A small helical binder against an anti-anti-sigma factor, one edit at a time

The target is an anti-anti-sigma factor from the bacterium Amycolatopsis, possibly a single domain of the full protein. Proteins of this family help switch genes on by binding anti-sigma factors, which frees the sigma factors they hold.

Target sequence: MSTPFTTSLGEAPDGGRVLTLTGEIDLTNVEELRTALDLATRDVRPVTVDLTRVEYLDSSGLTSLFAYTDDHELRIVASSLLARVLNVSGLTQVADVTIVD

The site mixes greasy and polar surface. Its helices offer L62, T63 and F66, then L81, L82, R84, V85, V88 and S89. Nearby loops add Y56, D58 and D70. Everything here, structures and outcomes alike, comes from computational prediction; no binding has been measured in an assay.

The binder is a 78-residue minibinder made of three helices.

Starting design: SNKEIALLVMLTLLFGGEVEKRRKESGGKKRREAEEILKIVSRFLRNFSSGKIRPEEEIIRQQRETLNLAIKYLIKYA

Structure prediction before any mutation:
């Protein structure tokens, strides 16, 4: 049984927004992801998308993240588990991606 | 839409290329799994380029399924 998908929106000490995602992202929950991204990006403040607790990210999650890079300043923090996927997709070229572990 | 399809094809080419790189570096089960994924990617790309008219929803669904096999492989062997 995979970790349940959850979203949590908070504030960073610098005044930016932090959207924390947990579990597996796929077609069963990508609309929840998009709703959370819409809320996190509703103003001009920088948004950090914290993927460090995400165990799996499929094409629907990837394309959803891409959709928010054109008009918003996104920072993405992820574990080494997703590093190759994020790099190969080219998301690292249009968002500020940091790998932590 | 044509924009969505173009993005998914580009991602499939990028992820297919990475799976091919991993196939060359791998042996045993990891290599065999990569070979199976690459057969599926190749079949999709040949069918996509064939000029056969297909419903857009079917193309997108098949494209996402194909792409997800490559993504799952790279995460499994991250």
């Amino acid at each position: 049984m995979s970790t349940p998908f959850t979203t949590s929106l908070g504030e960073a000490p610098d005044g930016g927004r932090v959207l924390t995602l947990t579990g597996e992202i796929d077609l069963t929950n990508v609309e929840e992801l998009r709703t959370a991204l819409d809320l996190a990006t509703r103003d001009v403040r920088p948004v950090t998308v914290d993927l460090t607790r995400v165990e799996y990210l499929d094409s629907s999650g990837l394309t959803s993240l891409f959709a928010y890079t054109d008009d918003h300043e996104l920072r993405i923090v992820a574990s080494s588990l997703l590093a190759r996927v994020l790099n190969v997709s080219g998301l690292t070229q249009v968002a500020d991606v940091t790998i932590v572990d | 839409s044509n924009k969505e399809i173009a993005l998914l094809v580009m991602l499939t080419l990028l992820f297919g290329g990475e799976v091919e790189k991993r196939r060359k570096e791998s042996g045993g089960k990891k290599r065999r799994e990569a070979e199976e994924i690459l057969k599926i990617v190749s079949r999709f790309l040949r069918n996509f380029s064939s000029g056969k008219i297909r419903p857009e929803e079917e193309i997108i669904r098949q494209q996402r399924e194909t792409l997800n096999l490559a993504i799952k492989y790279l995460i499994k062997y991250a």

Two of its helices face the target. On helix 1, L7, L11, F15 and E18 line up along the site, with E18 forming a salt bridge to the target's R84. On helix 3, L67, N68, I71, K72 and I75 cover the region from D58 and S59 across to V85. Each mutant below is compared with the incumbent, the best design so far, and replaces it only if it is predicted to bind better.

Which direction does binding move with R to M at position 22? Upward, and by a large predicted margin, so M22 is carried forward. In the starting design, the binder's R22 sits near the target's R84, placing two positive charges close together. M22 packs against R84 instead, and the binder's L74 now reaches R84 and V85 as well. The likely reason is that a neutral, flexible side chain removes the repulsion and can lie along the arginine.

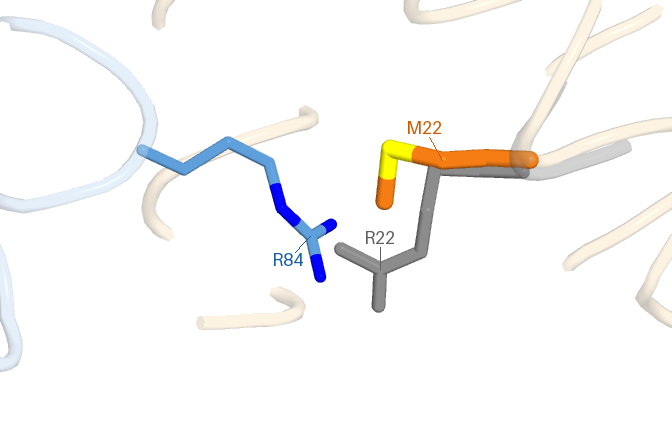
Close-up of R22M, with the old side chain in gray, the new one in orange and the target's R84 in blue. The close-ups each come from a single predicted structure, whose polar contacts are dashed; the text counts only contacts that most of the models share.

Assuming a mutant with both L to V at position 7 and E to L at position 18 were built, would it beat the incumbent at binding the target? Probably not; it is predicted to fall far short, and the incumbent stays. L7 packs on the target's T63 and F66, whereas the smaller V7 only grazes T63. L18 still covers R84 and V88, but it has no charge with which to keep E18's salt bridge to R84. Either change could plausibly hurt, and the pair doesn't show how the loss divides between them.

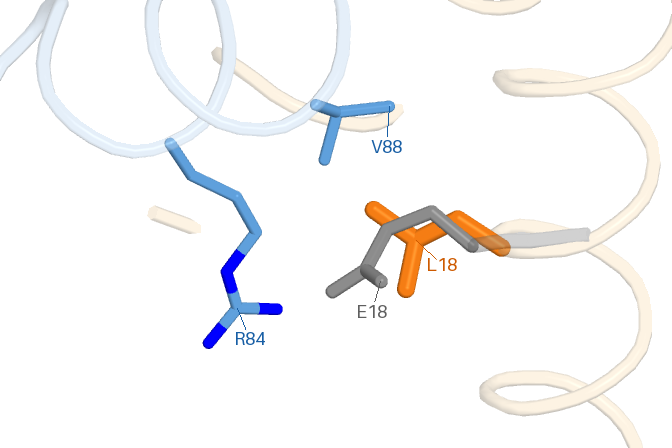
Close-up of E18L, with the target's R84 and V88 drawn.

Predict the direction in which M to R at position 10 plus S to K at position 49 shifts affinity for the target. Upward; affinity is predicted to rise, and both edits are carried forward. The contacts say little about why. M10 grazes the target's S89, and R10 makes only light contact with F66 and S89. Neither S49 nor K49 has a steady contact with the target, and N68 even gives up its packing on D58. Both edits add positive charge, but nothing here shows that charge is the cause, or which edit matters.

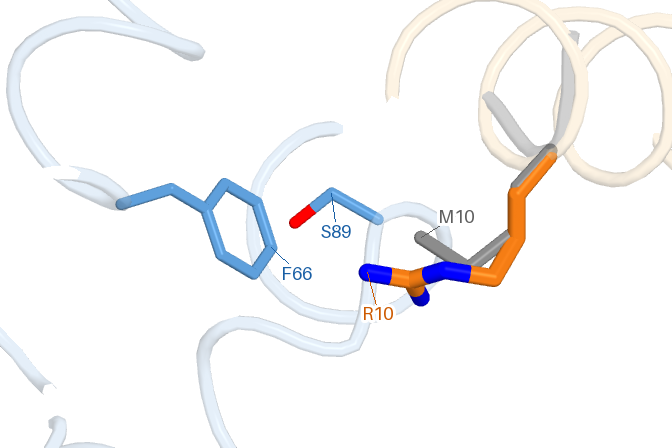
Close-up of M10R, with the target's F66 and S89 drawn.

Does a mutant with N to R at position 2 and K to R at position 72 leave the target bound more firmly than the incumbent does? No, just as firmly, according to the prediction, so the incumbent stays. Residue 2 has no steady contact with the target before or after the edit. K72 packs on the target's Y56, and R72 does the same. Lysine and arginine are both long and positively charged, which probably makes them interchangeable here.

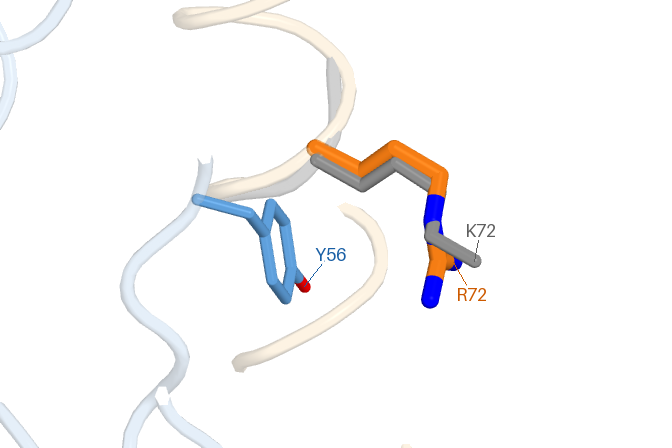
Close-up of K72R, with the target's Y56 drawn.

What's the likely effect of K to R at position 24? Likely no real change in predicted binding, and the incumbent stays. This residue is on helix 1, but it has no steady contact with the target as either lysine or arginine. With the charge also unchanged, the edit gives the interface little to respond to.

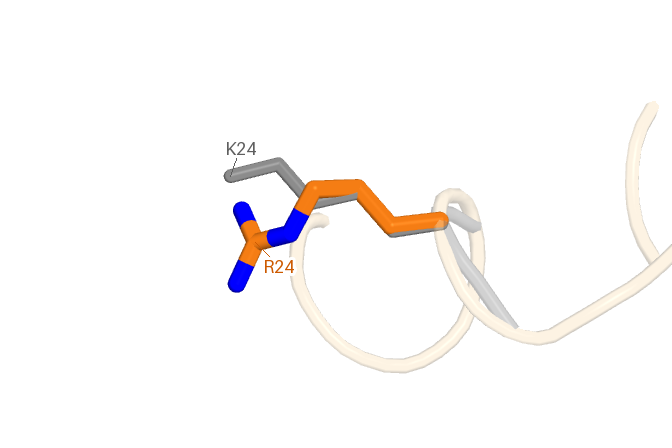
Close-up of K24R, where no target residue is close enough to be drawn.

Which direction does binding move with E to D at position 18? Downward, by a plain predicted margin, and the incumbent stays. D18 keeps the salt bridge to the target's R84 and still packs on V88, but it no longer packs on R84. Elsewhere, L74 loses R84 and V85, and R64 loses S60, while N68 gains packing on D58. Aspartate carries the same charge on a shorter side chain, so the charge alone doesn't seem to be enough; reach probably matters too.

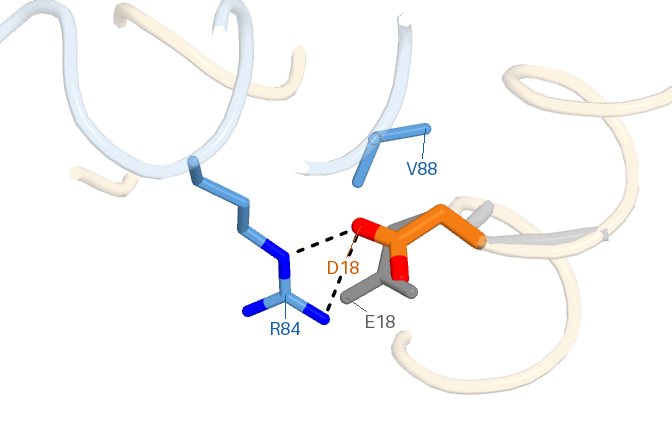
Close-up of E18D, with the target's R84 and V88 drawn.

Assuming the mutant with only K to R at position 72 were built, would it beat the incumbent at binding the target? Probably not; the two are predicted to be even, and the incumbent stays. R72 packs on the target's Y56 just as K72 does. Tested without a second edit, the swap still looks neutral, which fits two side chains of similar length and the same charge.

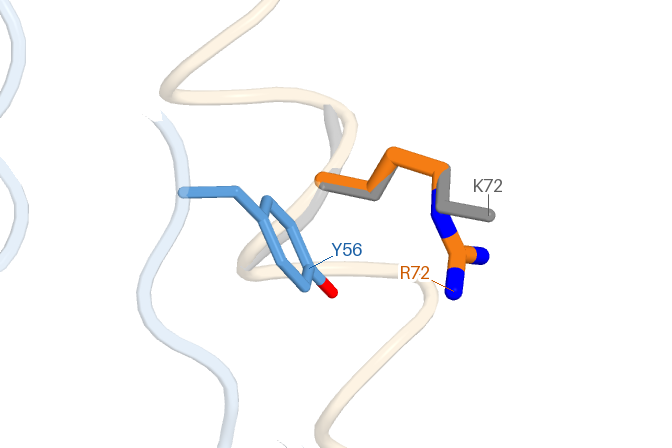
Close-up of K72R as a single edit, with the target's Y56 drawn.

Predict the direction in which N to R at position 2 shifts affinity for the target. Neither direction; affinity is predicted to stay about the same, and the incumbent stays. Residue 2 is near the start of helix 1, and neither N2 nor R2 holds a steady contact with the target. The added positive charge therefore seems to have no useful partner there.

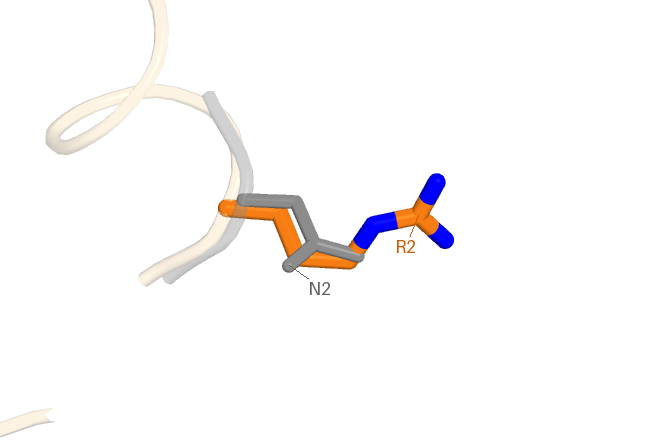
Close-up of N2R, where no target residue is close enough to be drawn.

Does combining K to R at position 24 with K to R at position 72 leave the target bound more firmly than the incumbent does? No, just as firmly, by prediction, so the incumbent stays. R24 remains without a steady target contact, and R72 remains packed on Y56. Both edits keep the charge they started with, and together they appear as neutral as each does alone.

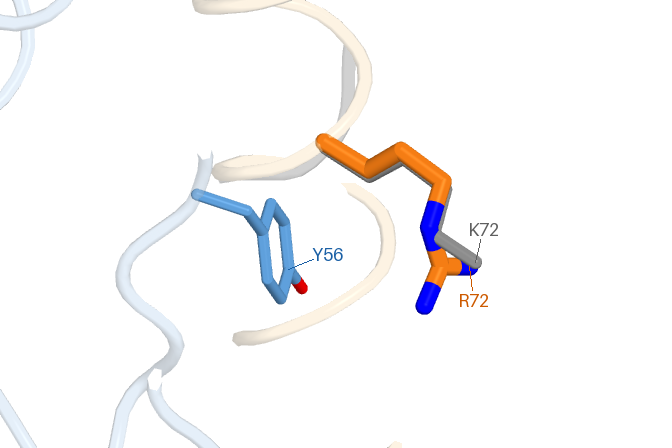
Close-up of K72R from the mutant that also carries K24R, with the target's Y56 drawn.

What's the likely effect of P to E at position 55 together with K to R at position 72? Likely no real change in predicted binding, and the incumbent stays. Position 55 is in a loop of the binder, where neither proline nor glutamate steadily touches the target. R72 again takes over K72's packing on Y56. A new negative charge away from the contact surface probably has little to act on.

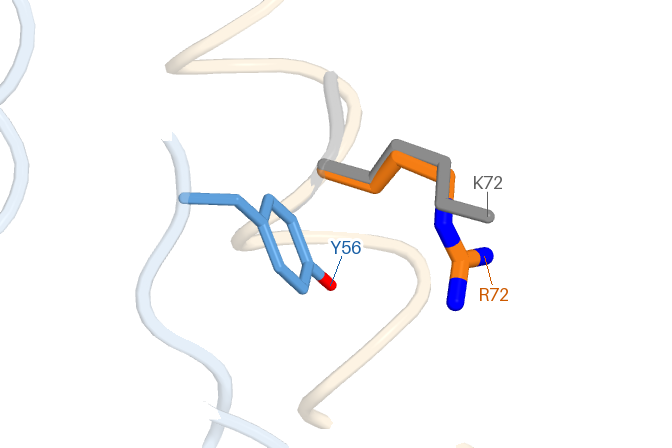
Close-up of K72R from the mutant that also carries P55E, with the target's Y56 drawn.

Which direction does binding move with L to I at position 11? Downward, by a plain predicted margin, and the incumbent stays. At first glance the new contacts look good: L11 packs on the target's S89, while I11 packs on L62 and F66, and L8 gains T63. But S89 is given up, and on helix 3 R64 loses a hydrogen bond to S59 and I71 loses its packing on V85. Isoleucine is as greasy as leucine but differently shaped, so the helix may settle in a slightly different way that costs more than it gains.

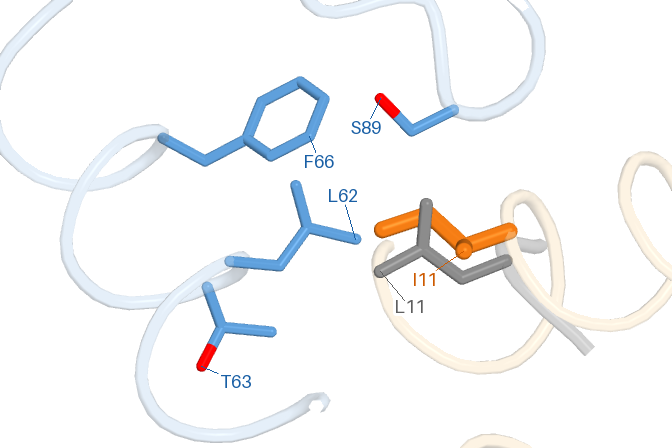
Close-up of L11I, with the target's L62, T63, F66 and S89 drawn.

Assuming a mutant with Q to A at position 63 and A to P at position 70 were built, would it beat the incumbent at binding the target? Most likely, yes; it is predicted to bind better, and both edits are carried forward. Neither position steadily touches the target before or after. The changes appear elsewhere: L8 gains T63, and L11 gains L62 and F66, while R64 loses its side-chain hydrogen bonds to S59 and its packing on S60. That is a trade, not a clear explanation. Some caution is also due, because proline usually disfavors the middle of a helix, and the two edits were not tested apart.

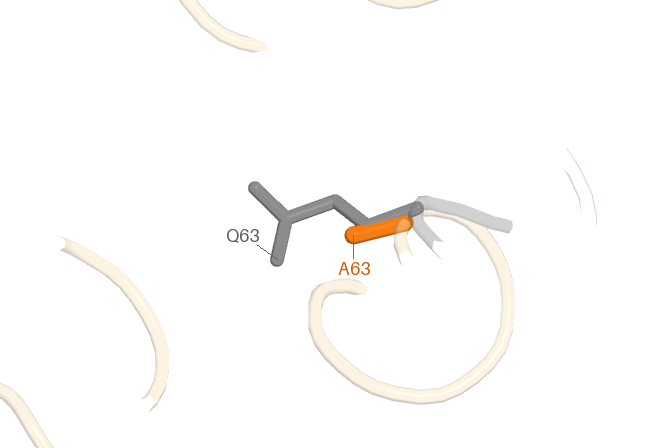
Close-up of Q63A, where no target residue is close enough to be drawn.

Predict the direction in which L to Y at position 7 plus E to Y at position 18 shifts affinity for the target. Downward; affinity is predicted to drop sharply, and the incumbent stays. Y7 still packs on T63 and F66, as L7 does. Y18 keeps V88 but loses both the packing on R84 and the salt bridge with it. L11 also loses L62, M22 loses R84 and L74 loses V85. Tyrosine is bulky and carries no charge to pair with R84, which may explain part of the drop, though the edits can't be judged separately.

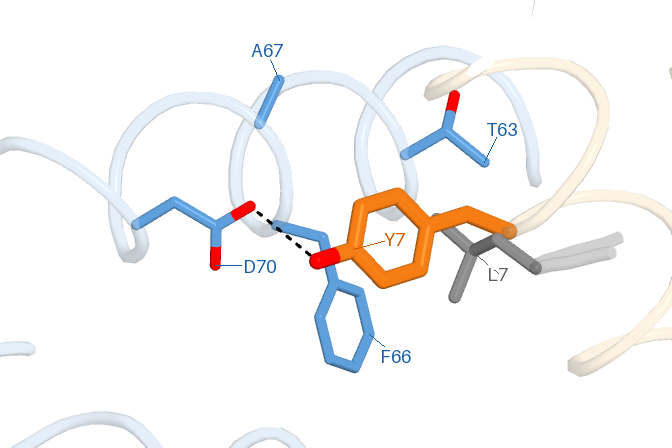
Close-up of L7Y, with the target's T63, F66, A67 and D70 drawn.

Does a mutant with L to M at position 7 and L to S at position 8 leave the target bound more firmly than the incumbent does? No, far less firmly, by prediction, and the incumbent stays. In the incumbent, L7 packs on T63 and F66, and L8 packs on T63. In the mutant, neither new side chain has a reliable predicted placement, so its contacts can't be compared. Serine is small and polar, a poor replacement for a greasy leucine, but the pair doesn't reveal which edit does the damage.

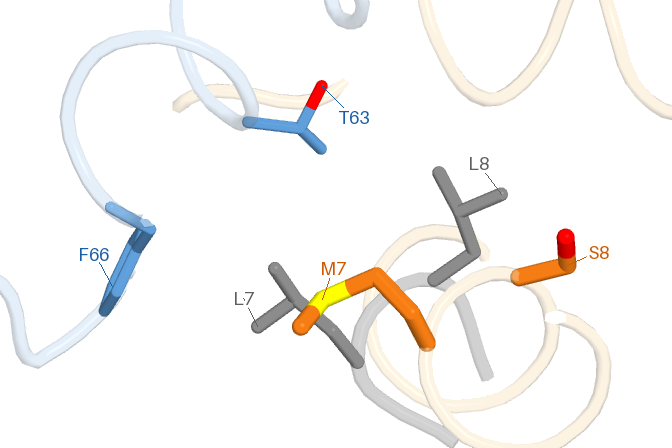
Close-up of L7M and L8S, laid onto the earlier design's pose, with the target's T63 and F66 drawn.

What's the likely effect of F to L at position 15 together with P to E at position 55? Likely no real change in predicted binding, and the incumbent stays. F15 packs on the target's L62, V85, V88 and S89, while the smaller L15 keeps only V88 and S89. In return, L14 gains S89 and I71 gains Y56, which may make up for the loss. Residue 55 again has no steady contact with the target.

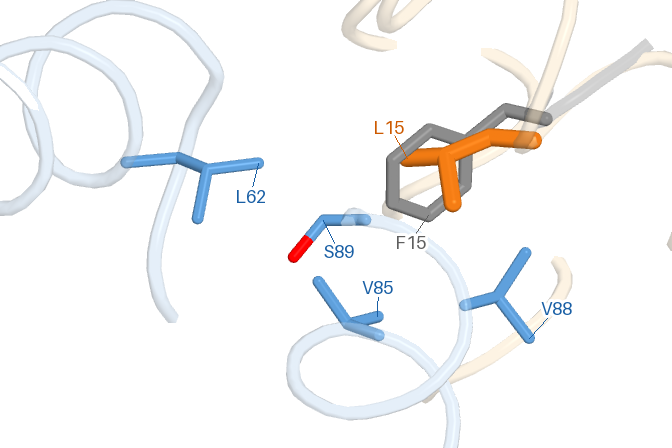
Close-up of F15L, with the target's L62, V85, V88 and S89 drawn.

Which direction does binding move with E to V at position 18? Downward, by a large predicted margin, and the incumbent stays. E18 packs on R84 and V88 and forms a salt bridge with R84. V18 has no reliable predicted placement, so its own contacts can't be read. Valine is short and uncharged and cannot form that salt bridge, which is the likeliest reason for the drop. Here the edit stands alone, so the loss belongs to position 18.

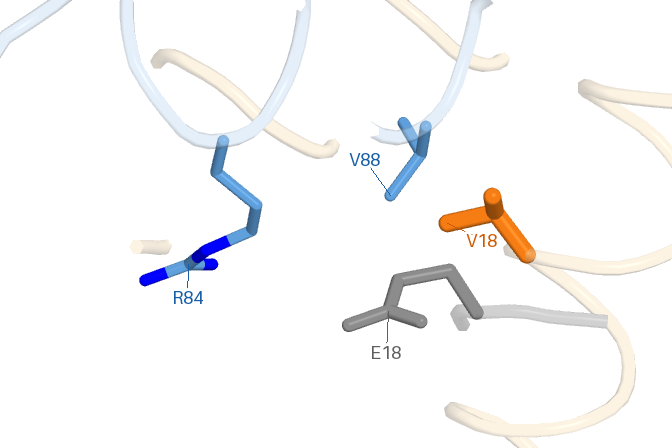
Close-up of E18V, with the target's R84 and V88 drawn.

The best design overall is therefore the one that arrived with A63 and P70. It differs from the starting design by five edits, M10R, R22M, S49K, Q63A and A70P, and is predicted to bind far better.

Final design: SNKEIALLVRLTLLFGGEVEKMRKESGGKKRREAEEILKIVSRFLRNFKSGKIRPEEEIIRQARETLNLPIKYLIKYA

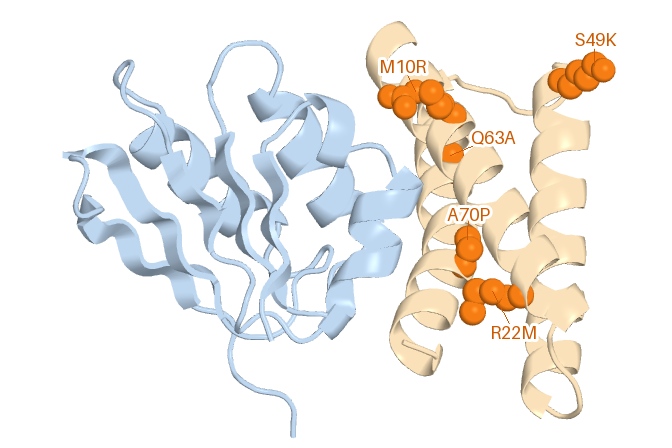
The whole final complex, with the target in pale blue, the binder in pale orange and the side chains that differ from the start as orange spheres.

What does this target want from a binder? The predictions favor a greasy stripe on helix 1 with one well-placed negative charge. L7, L8, L11 and F15 cover the target's T63, L62, F66, V85, V88 and S89. At position 11, leucine is preferred to isoleucine. At position 7, every mutant with valine, tyrosine or methionine is predicted to be much worse, but each carried a second edit, so the case for leucine is strong without being settled. Position 15 seems more forgiving, since leucine held even with phenylalanine in a mutant that also changed position 55.

The clearest demand is at position 18, which needs a negative charge with enough reach to pair with the target's R84 and pack on it too. Aspartate costs something, valine costs a great deal, and leucine and tyrosine appear only in pairs that fare badly. One turn further along, position 22 favors methionine over arginine: a second positive charge beside R84 is best avoided.

On helix 3, position 72 needs a long, positively charged side chain over Y56, and lysine or arginine will do. L67, N68, I71, L74 and I75 also carry the interface, with greasy packing and with N68's hydrogen bonds to S59, but they were never varied, so their preferences remain untested.

Positions 2, 24 and 55 have no steady contact with the target, and the edits tried there change little. The gains that came with R10 and K49, and with A63 and P70, are worth keeping in the model, but the contacts don't explain them, so they make poor general rules.